Changes to an antibody Fv modelled against a YbaB/EbfC family protein

The target is a YbaB/EbfC family nucleoid-associated protein from Micromonosporaceae.

Target sequence: MAADREMVEALRSRAEQLRGQVERATAGFDSVMAQLRSVEVTAVSADRLVTVVVGADGKLRSLRLDPGIYHQPDSVELASTIEETIRVAADAAQQRMVELCEPLLPPELVGQPGFTGSPEQLLESITGGFADILRKG

Starting Fv, with heavy (H:) and light (L:) chains each numbered sequentially: VH: QVQLVQSGAEVKKPGASVKVSCKASGYTFTNYIINWMRQAPGQGLEWMGWITPYTRKTKYADKFQGRVTFTLDTSISTAYMELSRLRSDDTAVYYCARGDYETLDLDYWGQGTLVTVSS VL: DVVMTQSPLSLPVTLGQPASISCRSSQSLLSYLGNNLLHWYLQKPGQSPQLLIYKASNRASGVPDRFSGSGSGTDFTLKISRVEAEDVGVYYCMQSLQLPITFGQGTKLEIK

Structure prediction before any mutation:
């Protein structure tokens, strides 16, 4: 029957279009996933004595203290410097994460006041698949 | 867009003090170090020191130790430099610039503030 | 203190020709992270300094690709492949490895 063949061919053509769309979206998602897993942010304290590396999840990956910390020993100052350096690195990692996820976010959201790019805001803005990535991070 | 806007030119007499402001916008103020430089007429650039906006720690170049004070108001993203006991050789353009924690360079500078010290 | 020495201090250049500026430090600027903490700035007439090159060889955002930086350790070079009229000004190198932060004396680039 000619009408049934036309419908089958139309459905087959649409199925190929949908498969192509899924493949492109999956590739885009996989690319963002790979970049997020590779994020490391390095920060060095203003006095150059503390170096930290954090990942996209804000977790500390490494901490190095230059031997110069012993020339003016002050544990309170050093602790404060370490905390500052970690905070700066974590904030930069969060910003890097927002930048990488931006192609997947609604354009109107990214420019709004009050959007900080926190993990909670990113989870709310992205479908469940990306939320799982950030939680497992 | 990142911007640092400084206060206007000042004319002072020897022995007075001057306070220059530097208002930051377009970035998270506490994530960058604020550095101060000066440039005397026809001369090169000279680093005066820095302040860390989150912890408010300061470092002053030895030449200025005891005469310069860096402060800030994070609620309005503004840094201040106060130089006291001014001399005629303090006549210069004063710059603020933000310093990157990772690369340690000075990527954005204020427009400069001319301070003239004359009797 | 780390002493930064630039040469030449005055650089007259014919428009469209290459230019090269040398910066030498009294100590190695190579950090333990493998970065050379040497940066280049241009101060155009009447303007504040602007970052051209950071970490010896990386162009800052918006800087034309005719600018390039090279070198490691104590010897660094800024090159302009084809000088344009807008390149006139004073070029400074700066080290950020050790406090105090120090600048070179400056190189004044002028069109002949």
């Amino acid at each position: 029957m000619a009408a049934d063949r036309e419908m089958v061919e139309a459905l087959r053509s649409r199925a190929e279009q949908l498969r192509g769309q899924v493949e492109r979206a999956t590739a885009g998602f996989d690319s963002v996933m790979a970049q997020l897993r590779s994020v490391e942010v390095t920060a060095v304290s203003a006095d150059r004595l503390v170096t930290v590396v954090v990942g996209a999840d804000g977790k500390l990956r490494s901490l190095r203290l230059d031997p110069g910390i012993y020339h003016q020993p002050d544990s309170v100052e050093l602790a404060s410097t370490i905390e500052e350096t970690i905070r700066v690195a974590a904030d930069a990692a969060q910003q890097r994460m927002v930048e990488l996820c931006e192609p997947l976010l609604p354009p109107e959201l990214v420019g709004q006041p009050g959007f900080t790019g926190s993990p909670e805001q990113l989870l709310e803005s992205i479908t469940g698949g990306f939320a799982d990535i950030l939680r497992k991070g | 867009q990142v911007q640092l806007v400084q206060s206007g030119a000042e004319v002072k007499k020897p022995g007075a003090s001057v306070k220059v402001s530097c208002k930051a916008s377009g970035y998270t103020f506490t994530n960058y170090i604020i550095n101060w430089m000066r440039q005397a007429p026809g001369q090169g650039l000279e680093w005066m020191g820095w302040i860390t906006p989150y912890t408010r720690k300061t470092k002053y170049a030895d030449k200025f130790q005891g005469r310069v004070t860096f402060t800030l108001d994070t609620s309005i993203s503004t840094a201040y430099m106060e130089l006291s006991r001014l001399r005629s050789d303090d006549t210069a353009v004063y710059y603020c610039a933000r310093g990157d924690y990772e690369t340690l360079d000075l990527d954005y500078w204020g427009q400069g503030t001319l301070v003239t010290v004359s009797s | 203190d780390v002493v930064m020495t630039q040469s030449p201090l005055s650089l007259p250049v014919t428009l469209g020709q290459p230019a090269s500026i040398s910066c030498r430090s009294s100590q190695s600027l190579l950090s333990y992270l493998g970065n050379n903490l040497l940066h280049w700035y241009l101060q155009k007439p009447g303007q504040s300094p602007q970052l051209l090159i950071y970490k010896a060889s990386n162009r800052a955002s918006g800087v034309p690709d005719r600018f390039s930086g090279s070198g490691s350790g104590t010897d660094f070079t800024l090159k302009i492949s084809r000088v344009e009229a807008e390149d006139v000004g004073v070029y400074y190198c700066m080290q950020s490895l050790q406090l105090p932060i120090t600048f070179g004396q400056g190189t004044k680039l002028e069109i002949k």

All structures and binding effects described here are computed predictions, not experimental measurements.

The first design makes the changes H:Y54D and H:T55N, and is strongly disfavored by the calculation relative to the parent, the best design so far. In the parent, H:Y54 lies against target E84 and R87 (target residues carry no prefix), while H:T55 hydrogen-bonds to E84 through both backbone and side chain. The variant has no reliable pose, but replacing a ring with a carboxylate beside E84 plausibly costs packing and adds repulsion.

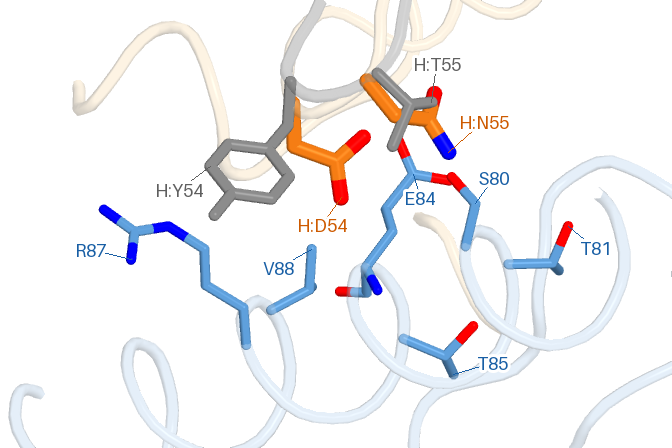
H:Y54D and H:T55N are overlaid on the parent pose near E84 and R87, with old side chains gray, new ones orange and target residues blue. Here and below, any dashes link polar atoms that lie close in one sampled model; the text follows the consensus of the predictions, so the two can differ.

Combining H:Y101R with L:Y32W is also strongly disfavored. H:Y101 forms a backbone-to-backbone hydrogen bond with V44 and rests on V88, and L:Y32 hydrogen-bonds to T51 and contacts R64. Arginine may suit the nonpolar surface at V88 poorly, although the new contacts cannot be modelled with confidence.

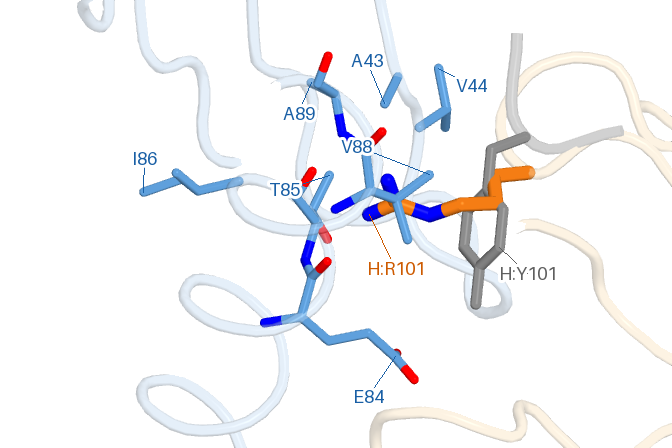
H:Y101R is overlaid on the parent pose near A43, V44 and V88.

The next design carries H:T55Y and H:Y101L, and the calculation disfavors it by a wide margin. A bulky ring replaces the small threonine that bonds to E84, and leucine replaces the tyrosine on V88. No dependable pose emerges to show which change is responsible.

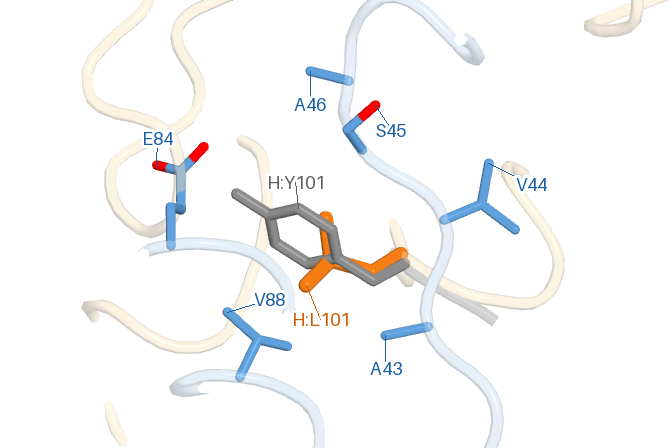
H:Y101L is placed in the parent pose beside V44 and V88.

With H:Y101M and H:L104R, the design is again strongly disfavored. The parent's H:Y101 contacts V88, and its H:L104 lies against R48. An arginine facing R48 could be repelled, but this is an inference, since the variant's placement is uncertain.

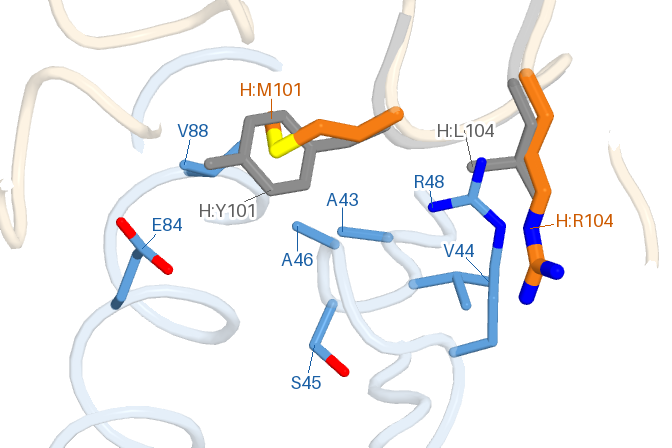
H:Y101M and H:L104R are overlaid on the parent pose near V44, R48 and V88.

The pair H:T55K and H:Y101I is strongly favored by the calculation, and this design becomes the parent. H:K55 gives up the threonine's side-chain hydrogen bond to E84, keeps the backbone one, and adds a salt bridge with E83. H:I101 retains the backbone bond to V44 and touches A43 as well as V88. Elsewhere, H:W50 gains a hydrogen bond to the A46 backbone and H:L104 reaches V44, while L:Y32 loses its bond to T51. Lysine appears to complement this acidic stretch of helix, and isoleucine the nonpolar patch, but their contributions are not separated.

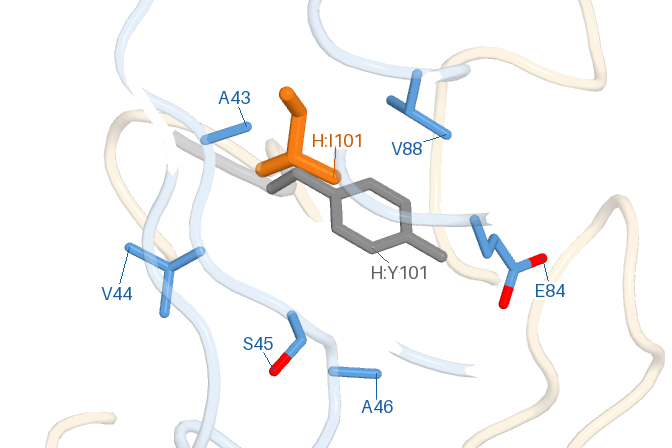
H:Y101I is shown with A43, V44 and V88.

Adding H:I33M and L:L33Q to the new parent is strongly disfavored. H:I33 sits against A46, whereas L:L33 only grazes T42 and T51. The longer methionine might fit poorly against the alanine, though there is no trustworthy pose to support this.

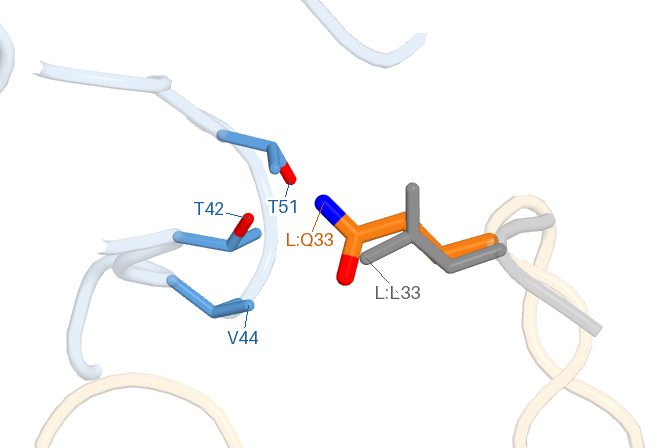
L:L33Q is placed in the parent pose near T42, V44 and T51.

A design with H:E102D and L:Y32N is heavily disfavored by the calculation. In the parent, H:E102 contacts T42 and L:Y32 lies along R64. Both replacements are shorter and may fall short of these partners; the model cannot place the variant reliably.

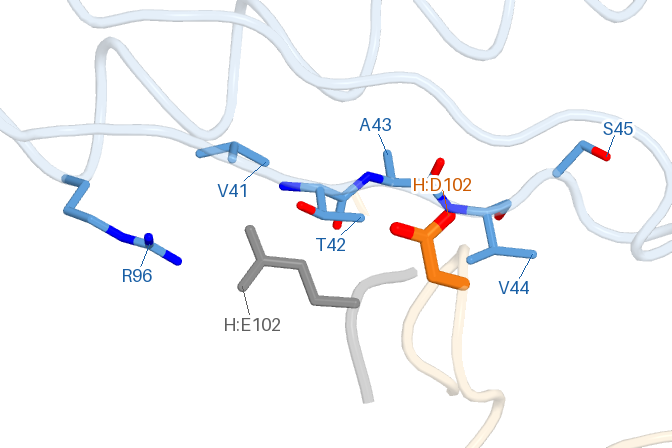
H:E102D is overlaid on the parent pose near T42 and R96.

The light-chain changes L:Y32F and L:S96K are together strongly disfavored. Phenylalanine preserves the ring that meets R64 but lacks the hydroxyl. L:S96 bonds to R48 through its backbone, so a lysine there could bring like charges together. The resulting pose is too uncertain to test either explanation.

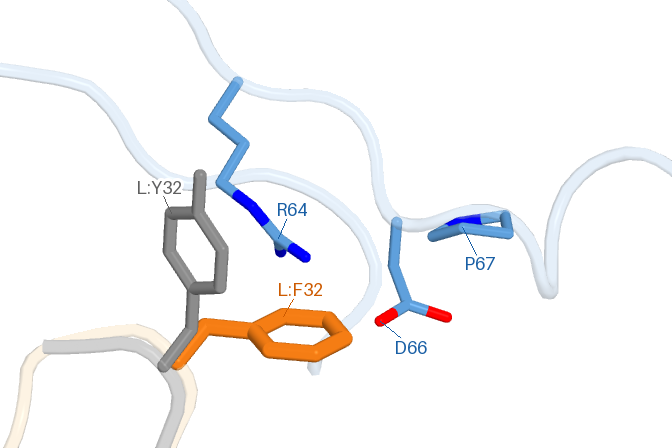
L:Y32F is placed in the parent pose beside R64, D66 and P67.

When H:K57N is paired with L:L97E, the calculation strongly disfavors the result. H:K57 runs along E77, S80 and T81, forming a salt bridge with E77 and a hydrogen bond to S80, while L:L97 only brushes R48. No reliable pose is obtained, but asparagine lacks both the charge and the reach of lysine, which may account for part of the loss.

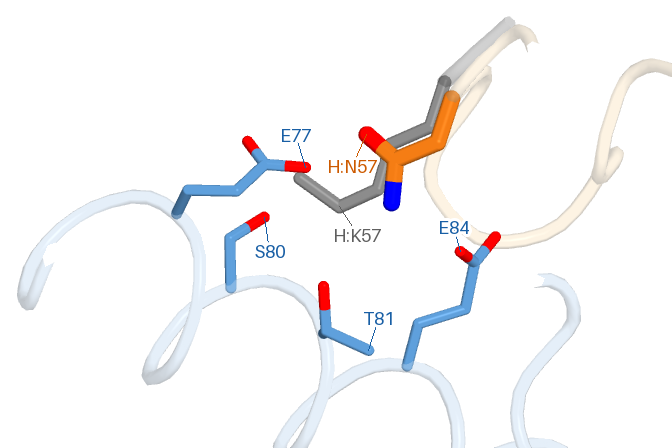
H:K57N is overlaid on the parent pose near E77, S80 and T81.

The design bearing H:Y54F and L:L99I is disfavored by a large margin. In this parent, H:Y54 contacts E84, R87 and V88, with a backbone hydrogen bond to E84 and a side-chain one to D91; L:L99 rests on D47 and R48. Phenylalanine cannot make the D91 bond, and isoleucine branches closer to the backbone. Either difference could matter, and the variant has no well-defined placement.

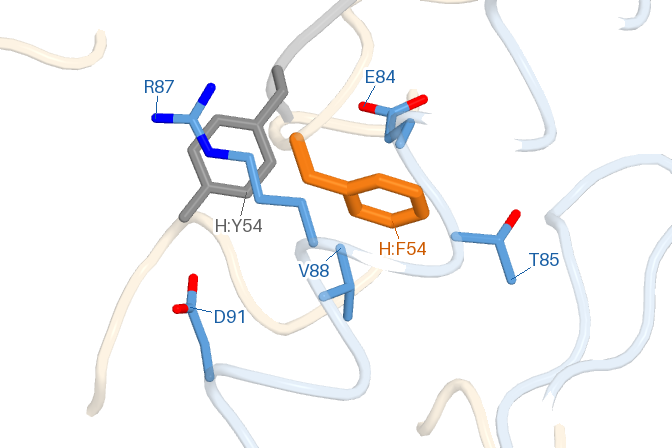
H:Y54F is placed in the parent pose among E84, R87, V88 and D91.

Introducing H:T30E with H:E102D is strongly disfavored. H:T30 makes only marginal contact with V88, and H:E102 lies against T42; the new contacts cannot be assigned. Both designs containing H:E102D fare poorly, which suggests that side-chain length matters there, although each carries a second change.

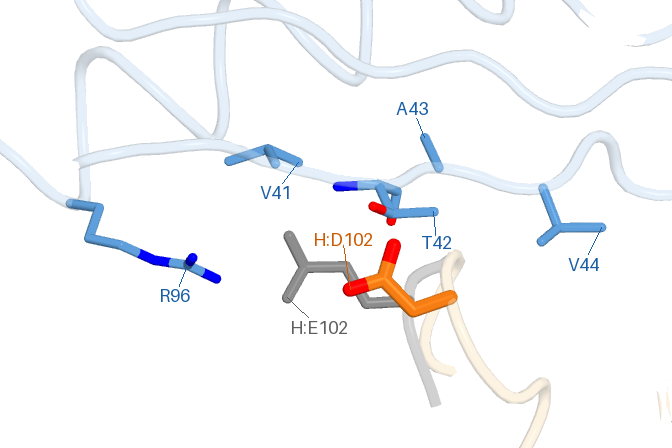
H:E102D is shown on the parent pose with T42, V44 and R96.

The combination of H:Y54W and L:L33F is strongly disfavored by the calculation. H:W54 still touches E84 and V88 but loses the R87 contact and the hydrogen bonds to E84 and D91. Nearby, H:T52 loses its hold on E84 and H:K55 no longer lies against E83. L:F33 settles against T51 and R64, yet this apparently does not offset the disturbance of the heavy-chain loop, perhaps caused by the larger indole.

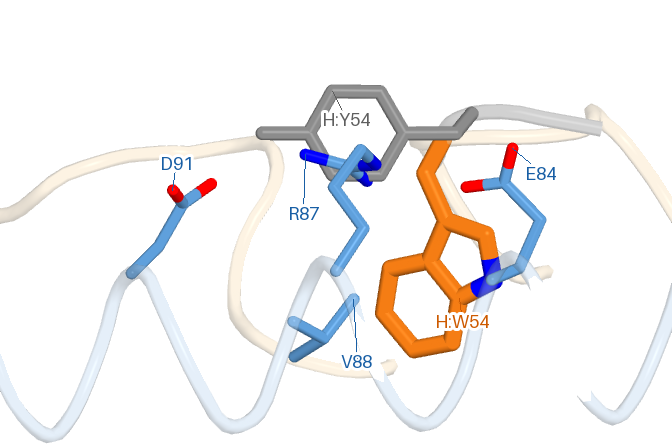
H:Y54W is shown with E84, R87, V88 and D91.

The changes H:I33V and H:I101Y are favored by the calculation, and both are carried into the new parent. The smaller H:V33 keeps the contact with A46. The restored H:Y101 maintains the backbone bond to V44 and the contacts with A43 and V88, and also reaches S45. Its ring may cover this surface more fully than isoleucine does, possibly helped by the smaller valine, but neither change is tested alone.

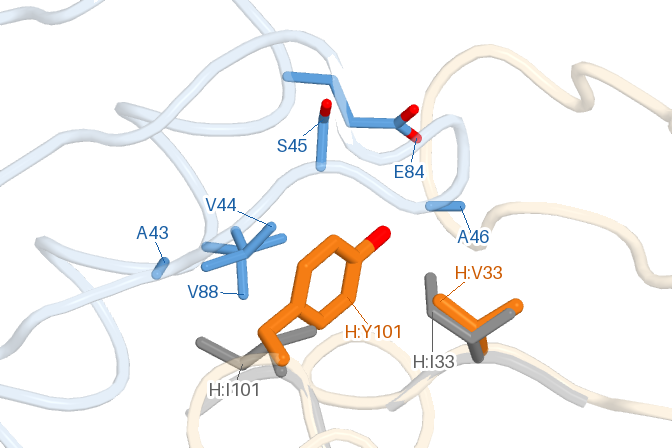
H:I101Y and H:I33V are shown with A43, V44, S45, A46 and V88.

On this parent, H:K57T with L:L33Q is strongly disfavored. Threonine cannot reproduce the salt bridge from H:K57 to E77, and glutamine puts a polar group where L:L33 skims T42, V44 and T51. The pose is unreliable, but the outcome resembles that of the H:K57N design and is consistent with a role for the positive charge.

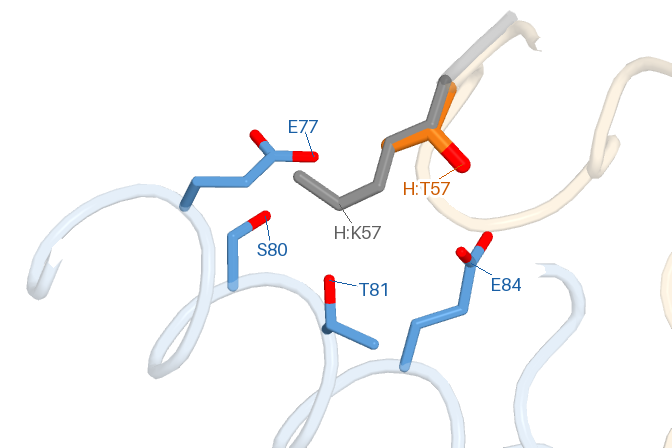
H:K57T is overlaid on the parent pose near E77, S80 and T81.

The design with H:W50L and H:Y54H is disfavored by the calculation. H:L50 still touches A46 but lacks tryptophan's hydrogen bond to that residue's backbone and its contact with D47. H:H54 keeps the backbone bond to E84 and stays against E84 and R87, while losing V88 and D91. H:E102 gains a backbone bond to R48 and L:L33 a firmer contact with T51, but packing is lost between H:K57 and E77, and between H:Y101 and both A43 and S45. The smaller side chains seem to fill the site less completely.

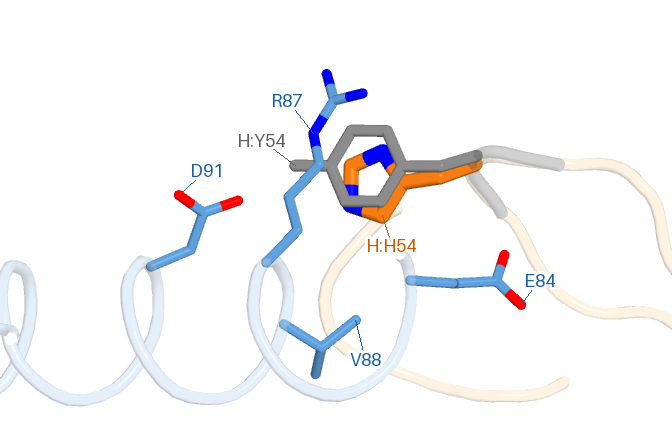
H:Y54H is shown beside E84, R87, V88 and D91.

Making H:N31W together with H:Y54N gives a strongly disfavored design. H:W31 lies against D91, which the original asparagine only grazes, but H:N54 holds no consistent contact with the target. The Fv shifts, and packing of H:K55 on E83 and of H:Y101 on A43 is lost. The added ring at H:31 does not appear to compensate for the one removed at H:54.

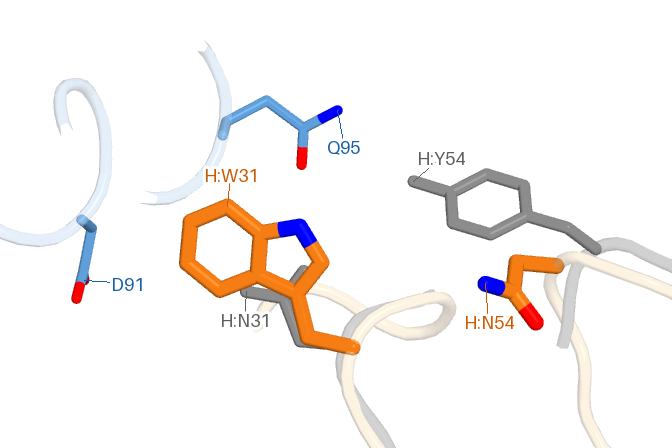
H:Y54N and H:N31W are shown near D91 and Q95, with the parent overlaid on the new pose.

The best design overall differs from the start by H:I33V and H:T55K, with H:101 returned to tyrosine. It is strongly favored over the starting Fv by the calculation, and its interface is predicted with confidence.

Final Fv: VH: QVQLVQSGAEVKKPGASVKVSCKASGYTFTNYVINWMRQAPGQGLEWMGWITPYKRKTKYADKFQGRVTFTLDTSISTAYMELSRLRSDDTAVYYCARGDYETLDLDYWGQGTLVTVSS VL: DVVMTQSPLSLPVTLGQPASISCRSSQSLLSYLGNNLLHWYLQKPGQSPQLLIYKASNRASGVPDRFSGSGSGTDFTLKISRVEAEDVGVYYCMQSLQLPITFGQGTKLEIK

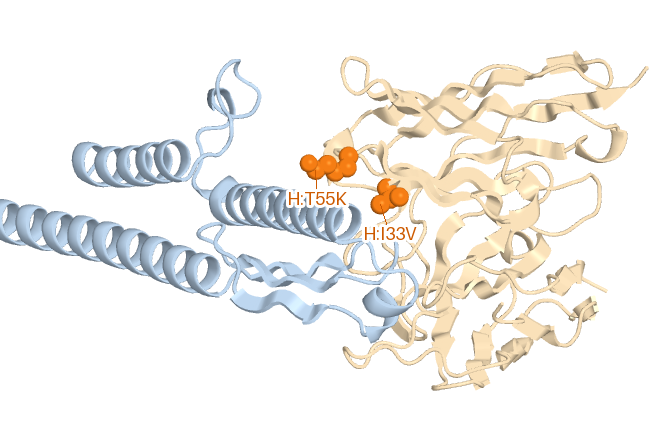
The final complex is shown with the target pale blue, the binder pale orange, and the side chains from H:I33V and H:T55K as orange spheres.

The predictions favor a binder that meets the target's acidic helix with long, positive side chains: H:K55 for E83 and H:K57 for E77. E84 is held by hydrogen bonds from H:T52 and the backbones of H:54 and H:55. Tyrosine appears best suited to H:54, where it combines packing on R87 and V88 with a bond to D91. Along target residues 42 to 48, the preferred arrangement has H:Y101 bonded to the V44 backbone, H:W50 and a compact nonpolar H:V33 against A46, H:L104 on V44 and R48, and H:E102 on T42 with a salt bridge to R96. The light chain adds L:Y32 on R64, the L:S96 backbone at R48 and L:L99 on D47.

The calculation argues against replacing H:Y54, removing the charge at H:57, shrinking H:W50 or H:E102, and placing positive side chains near R48. Because every design changes two positions at once, these single-residue preferences remain inferences about predicted binding.